# Fitting a helical minibinder to a YlbF family regulator

The target, a YlbF family regulator from Clostridia, presents a helical surface on which hydrophobic side chains lie among glutamates, arginines and lysines. A binder has to cover the greasy parts without burying a charge that lacks a partner or bringing like charges together.

Target sequence: MNEVFLKTRELGEAILKSEEFARVKEAEEKAMKNTEAAETMGKYLEAKGEMDRMMAMGEKDWARVKILSDEMSSYQERMNLIDDIRDLNNAREGFANLINQVNSVLRFIVTGEMEQNEGGCSGSCETCGGCGNIN

The starting design is a 74-residue minibinder with two helices: DDDDDDDDTTTTTKKVVKYIFSAMSYATDSFYNTIRSIIDNDDDDDDEDALYKLLNALFMMSSILKAAQSLLSS

Predicted starting complex, target first:
Amino acid sequence: MNEVFLKTRELGEAILKSEEFARVKEAEEKAMKNTEAAETMGKYLEAKGEMDRMMAMGEKDWARVKILSDEMSSYQERMNLIDDIRDLNNAREGFANLINQVNSVLRFIVTGEMEQNEGGCSGSCETCGGCGNIN
Amino acid sequence: DDDDDDDDTTTTTKKVVKYIFSAMSYATDSFYNTIRSIIDNDDDDDDEDALYKLLNALFMMSSILKAAQSLLSS
Repeated sequence: MNEVFLKTRELGEAILKSEEFARVKEAEEKAMKNTEAAETMGKYLEAKGEMDRMMAMGEKDWARVKILSDEMSSYQERMNLIDDIRDLNNAREGFANLINQVNSVLRFIVTGEMEQNEGGCSGSCETCGGCGNIN
Repeated sequence: DDDDDDDDTTTTTKKVVKYIFSAMSYATDSFYNTIRSIIDNDDDDDDEDALYKLLNALFMMSSILKAAQSLLSS
């Protein structure tokens, strides 16, 4: 109804029409249709999952570790050569930058808060050393 | 020299790929639908709610984008 709310809707539309958003949507569609990208990413994630499980066991099989490490490096190098994966990562970075800039400005305007920390010491990290006093 | 004939590996790889792409595409589509809903509700009585909905959608999308980048990093 009033001017502020009209501008809010116009901002939403501008974001959806932005080049940054269009690039993310286009890159996601290309990556989903690219069989090589999908297979390479899946193989990397599968090898990483097996490595994580092996490291959680505490016992190390050096031959297995070397095989998994080589596979992960190989798939990661192959992913970096796939244009659709590189385009997707670049598109996401550009869109994230746009979103972060908009969010920072709007959050400050609406809440009056510019601080990165909510109340000085984020209640999760720095208070961990102080949480023991409550127990 | 490894597993050049692994049928289970191929099936597992396709499951992982579907999960990752589906989650990322769902997040982007959810963002679009949320913003579209804010735009299309210009006659709604909750005009102040539109701004807070936009801020929440932007924050959630930023967090999802950061998580997606971290997932593929070593």

In the starting model, the binder's first helix runs past the target's G42, M41, F21 and L16, while its second lies against L11, I99, F95 and R92. Each round applies one or more substitutions to the current lead, the best design so far, and compares the result with it. All structures and outcomes here reflect how a computer model sees the interface, and none is a laboratory measurement.

## Round 1: K14G + D42I

Both positions are in the binder's first helix. K14 has no steady contact with the target, and D42 only grazes the target's R9.

Predicted binding is improved, and the pair is carried forward. G14 still makes no steady contact, but I42 packs against the target's F5, T8 and R9, and the binder's D43 gains a salt bridge to R9. The likely explanation is that isoleucine covers a nonpolar patch while the adjacent aspartate handles the charge, although neither substitution is tested alone.

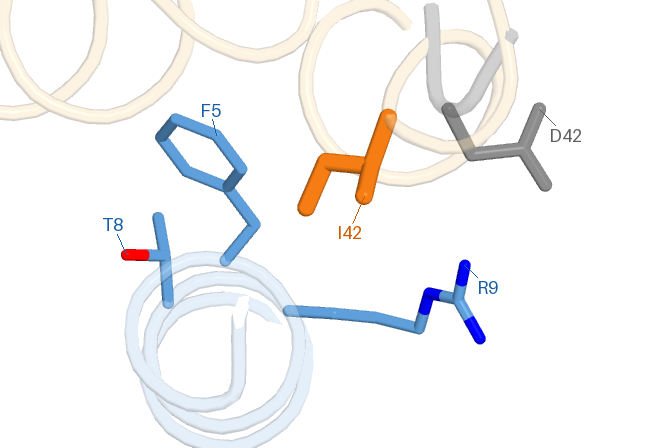
D42I beside the target's F5, T8 and R9, with the old side chain in gray, the new one in orange and target residues in blue. In every panel, a dashed line is a polar contact in that particular model; the text goes by what most predictions agree on, which may be fewer bonds.

## Round 2: I39Q

The binder's I39, also in the first helix, rests on the target's R9, G12 and E13.

The variant comes out behind in the prediction and is dropped. It has no reliable pose from which to read contacts. Glycine leaves the target's backbone exposed at G12, and a branched hydrocarbon probably covers that spot better than a flexible, polar amide.

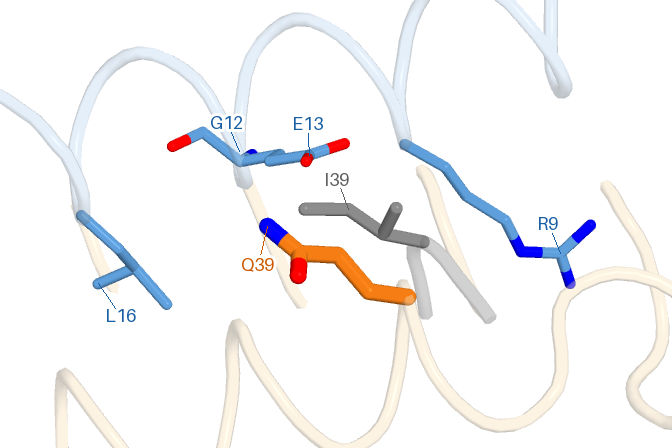
I39Q with the target's R9, G12, E13 and L16.

## Round 3: E48R

This substitution reverses a charge near the start of the binder's second helix, where E48 just brushes the target's F5.

The result is a large predicted loss, with no dependable placement of the binder, so E48 stays. Such a faint contact does not explain the effect. Repulsion from the target's R9 is one possibility, and the loss of an acid that stabilizes the start of the helix is another.

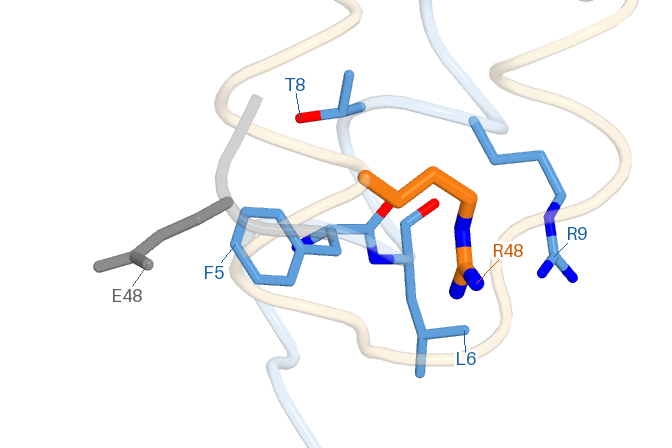
E48R, with the variant laid onto the earlier design's pose, near the target's F5, L6, T8 and R9.

## Round 4: L65S

In the binder's second helix, L65 packs against the target's R92, F95 and A96.

Serine is predicted to impair binding severely and is rejected. The model no longer settles on a binding mode. A short hydroxyl side chain presumably leaves bare the surface formed by the aromatic ring, the alanine methyl and the arginine's hydrocarbon stem.

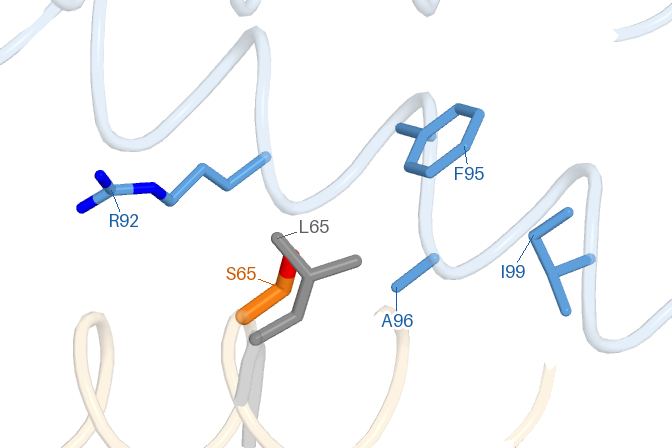
L65S with the target's R92, F95, A96 and I99.

## Round 5: L65I

The same leucine, lying on the target's R92, F95 and A96, now becomes its isomer.

Predicted binding is essentially unchanged, and the current lead keeps leucine. I65 holds R92 and A96 but no longer packs on F95. Elsewhere, the binder's L58 picks up the target's V102 and its A68 loses R92. Together with the serine result, this suggests that hydrophobic bulk matters more here than exact branching.

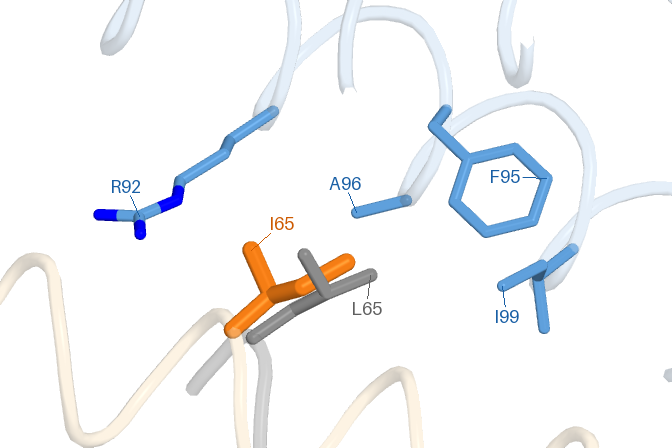
L65I with the target's R92, F95, A96 and I99.

## Round 6: A68M

One turn farther along the second helix, the binder's A68 touches the target's R92.

The prediction puts methionine about level with alanine, which is retained. M68 also packs on R92. The binder's L55 and L58 gain the target's N103 and V102, respectively, while its L71 loses L45. There seems to be room for a longer side chain but little to gain from one.

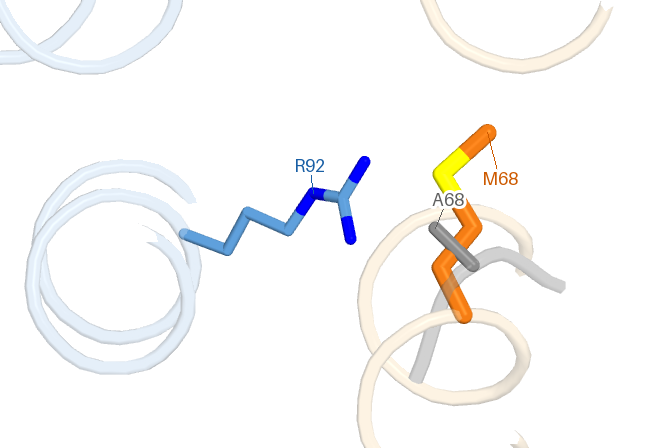
A68M next to the target's R92.

## Round 7: F31Y + L65Q + A68Y + S73W

In the first helix, the binder's F31 packs on the target's I15, F21 and F95. In the second, L65 covers R92, F95 and A96, and A68 meets R92. The binder's S73, in the tail, lightly touches the target's Y44, K48 and Q76.

This combination falls far behind in the prediction and is discarded. No trustworthy pose emerges, and the loss cannot be assigned to one substitution. A polar residue at 65 is suspect, given the serine result, but a hydroxyl in the hydrophobic patch around 31 or crowding by the new rings could also contribute.

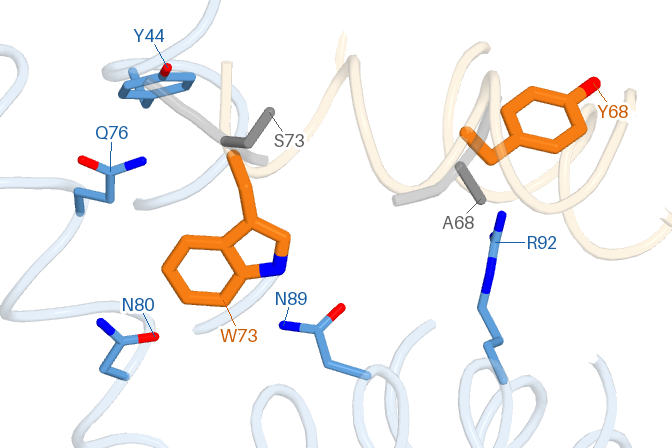
S73W and A68Y with the target's Y44, Q76, N80, N89 and R92.

## Round 8: M24D

Midway along the first helix, the binder's M24 makes only glancing contact with the target's E28 and R92.

Predicted binding is reduced, so methionine remains. D24 finds no steady partner, not even R92. The binder shifts, gaining contacts through its F31 and L71, but its V17 leaves the target's G42 and its F21 leaves A38 and M41. A short carboxylate may be repelled by E28 while failing to reach the arginine.

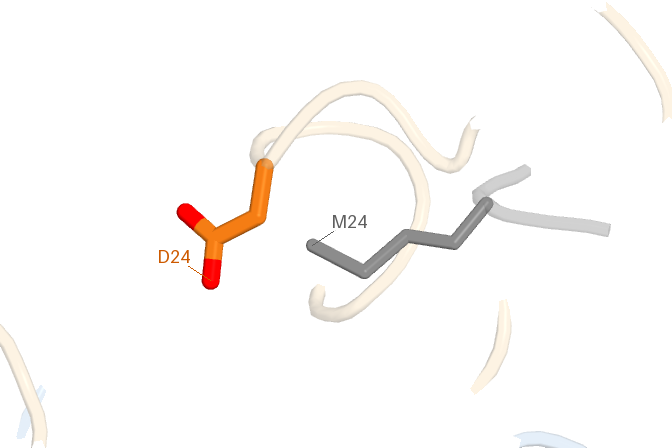
M24D, with the old binder laid onto the new pose and no target residue close enough to be drawn.

## Round 9: V17A

The binder's V17, in the first helix, sits against the target's A38, M41 and G42.

Alanine brings a predicted gain and joins the current lead. A17 packs only on A38, so the design does better while touching less. The contacts alone do not account for this. Alanine favors a helix more than valine does, and its small size may let the two helices fit together more easily.

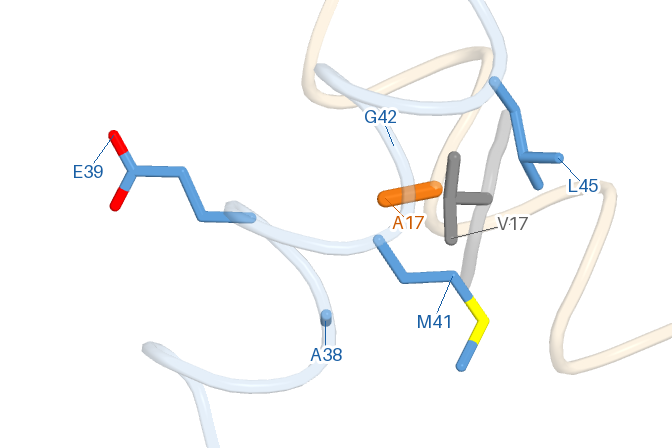
V17A with the target's A38, E39, M41, G42 and L45.

## Round 10: F21L

A turn away, the binder's F21 spreads across the target's A31, M32, A37, A38 and M41.

Leucine is predicted to improve binding by a large margin and is carried forward. L21 keeps A31, M32 and M41, and neighboring binder residues gain packing: T11 on the target's E39, A17 on M41 and K18 on A38. The rigid ring may have been propping the helices apart, whereas leucine supplies hydrophobic surface and lets this stretch settle closer.

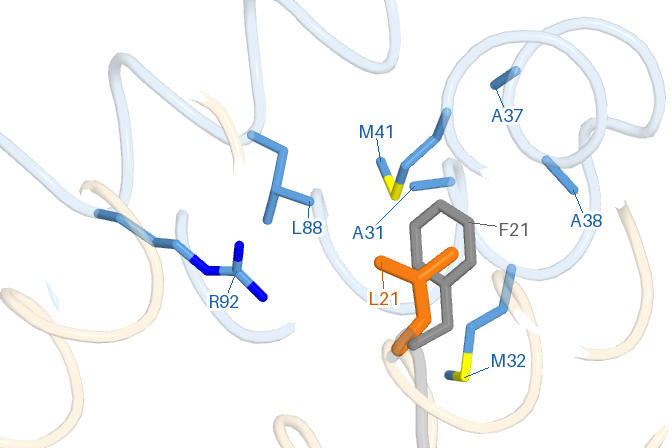
F21L with the target's A31, M32, A37, A38, M41, L88 and R92.

## Round 11: T10L + K18M + M24Q + D47G

The binder's T10, in the loop before the first helix, skims the target's T35 and E39. Within that helix, K18 packs on A38 and M24 grazes E28 and R92. The binder's D47, at the start of the second helix, has marginal contact with the target's F5.

The set comes out ahead in the prediction and becomes the current lead. L10 packs on T35 and E39, M18 moves to M32, and Q24 forms a hydrogen bond with R92, while G47 remains peripheral. The binder's I20, M61 and L72 gain the target's M41, F95 and M79, respectively, and L21 gives up M32.

Added nonpolar cover and the hydrogen bond are plausible contributors, but their shares cannot be separated. Glutamine is longer than aspartate and uncharged, which may explain why it reaches R92 where D24 does not.

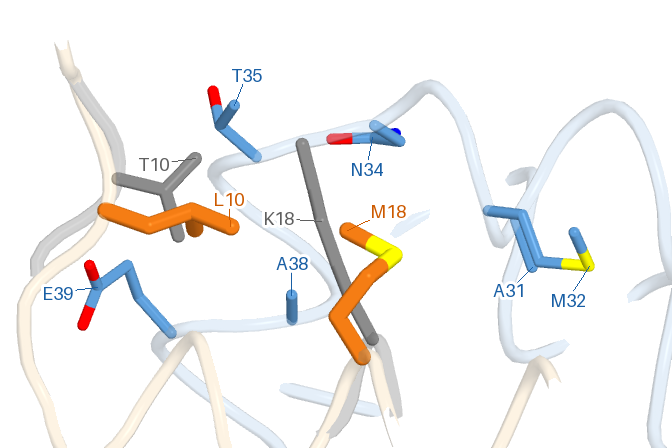
K18M and T10L with the target's A31, M32, N34, T35, A38 and E39.

## Round 12: S73N

In the binder's tail, S73 has a backbone hydrogen bond with the target's Y44.

There is no clear predicted gain or loss, and serine stays. N73 only brushes Y44, K48 and Q76. The hydrogen bond disappears at no evident cost, suggesting that it contributes little at this edge of the interface.

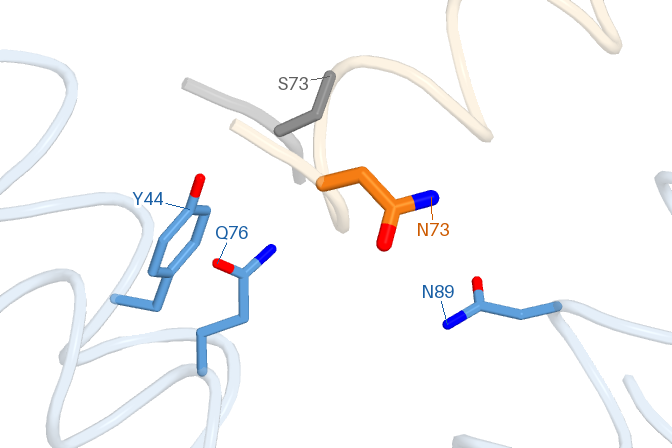
S73N with the target's Y44, Q76 and N89.

## Round 13: S74N

The binder's terminal residue, S74, lies loosely against the target's Y44, M72 and Q76.

Predicted binding holds steady, and the substitution is not kept. N74 grazes Y44 and Q76, and far away the binder's L54 picks up the target's T8. A chain end is probably too mobile for one small polar residue to differ much from another.

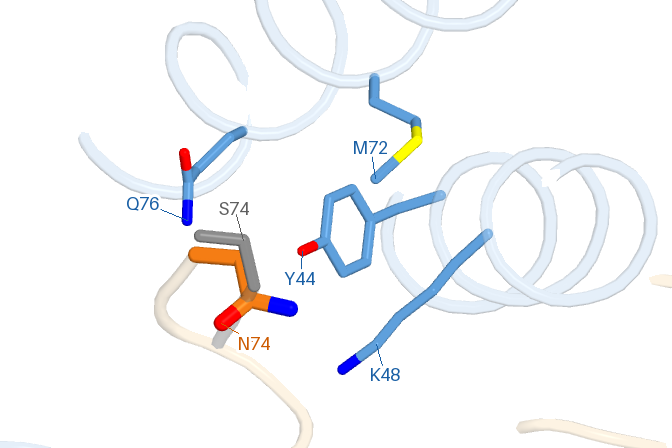
S74N with the target's Y44, K48, M72 and Q76.

## Round 14: A17Y + R36K + D46P + L72A

In the first helix, the binder's A17 packs on the target's A38 and M41, while R36 forms a salt bridge with E13 and rests on L16. The binder's D46, in the connecting loop, hardly reaches F5. Its L72, ending the second helix, packs on the target's M41, Y44, L45 and M79 and has a backbone hydrogen bond to Q76.

Predicted binding is sharply reduced, and the current lead stands. A72 retains only M41, K36 loses the salt bridge and barely meets L16, and P46 stays peripheral. Y17 adds the target's L45, but the binder's I20 and L21 both lose M41. Lost packing at 72, the broken ion pair and a bulky ring at 17 could each do harm, and this round cannot distinguish among them.

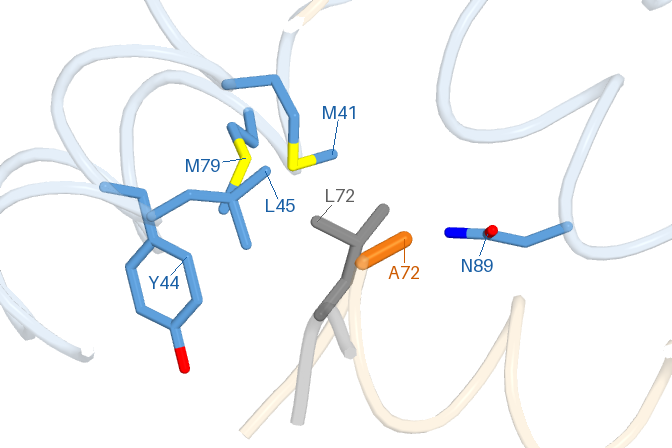
L72A with the target's M41, Y44, L45, M79 and N89.

## Round 15: I35V

The binder's I35, in the first helix, lies on the target's G12 and L16.

The two designs are roughly tied in the prediction, so isoleucine is retained. V35 contacts the same residues, which suggests that either branched side chain covers this spot adequately.

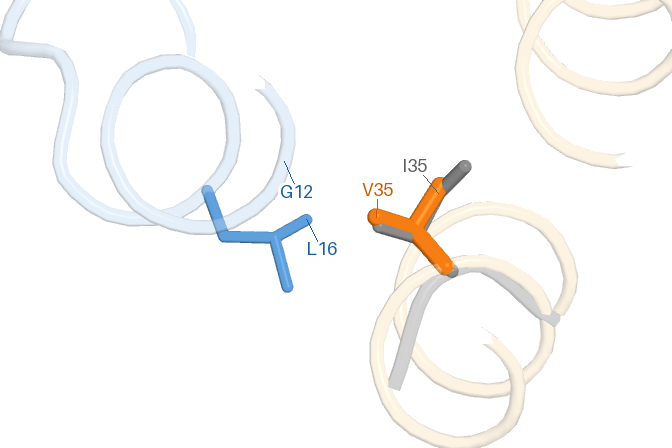
I35V with the target's G12 and L16.

## Round 16: T11S

In the loop before the first helix, the binder's T11 packs on the target's E39 and makes both backbone and side-chain hydrogen bonds to it.

Predicted binding is about the same, and threonine remains. S11 preserves the hydrogen bonds but loses the packing, so the methyl group appears dispensable.

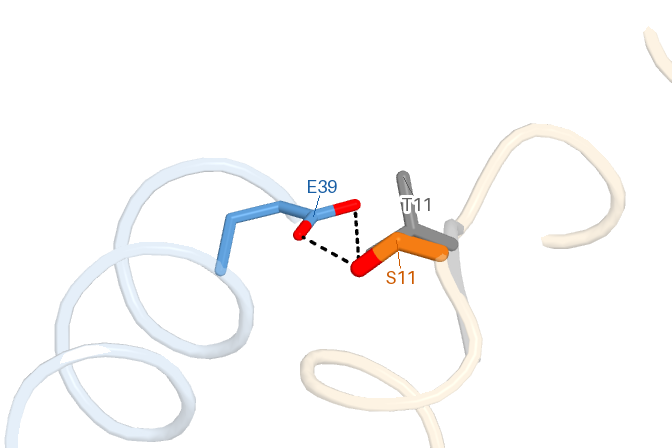
T11S next to the target's E39.

## The resulting design

The best design overall is the one from round 11, carrying T10L + K14G + A17 and L21 (from V17A + F21L) together with K18M + M24Q + D42I + D47G. It is far ahead of the starting design in predicted binding, and its interface is modelled with confidence.

Final sequence: DDDDDDDDTLTTTGKVAMYILSAQSYATDSFYNTIRSIIDNIDDDDGEDALYKLLNALFMMSSILKAAQSLLSS

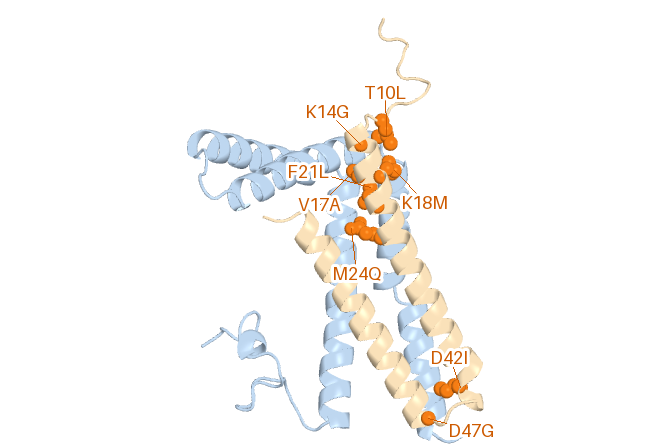
The whole final complex, with the target in pale blue, the binder in pale orange and side chains that differ from the start as orange spheres.

## What this target wants from a binder

The predictions favor hydrophobic side chains sized to the surface they face. Against the target's A31, A38 and M41, smaller is better among the residues tried: alanine at binder position 17 and, most clearly, leucine at 21. Over the target's G12, they favor isoleucine at 39 and accept isoleucine or valine at 35. Position 65 needs a bulky aliphatic residue, leucine or isoleucine, by the target's R92 and A96. The binder's F31, I42 and L72 also carry packing in the model, although none is varied alone.

Polar groups in the favored design have specific partners. The binder's T11 and Q24 hydrogen-bond to the target's E39 and R92, and its D29, R36 and D43 pair with K25, E13 and R9. Binder positions 68, 73 and 74 tolerate the single substitutions tried but show no predicted benefit.

The predictions argue against polar residues at binder positions 39 and 65, aspartate at 24 and arginine at 48. The last two are a caution that a residue with little direct contact can still matter when its charge changes.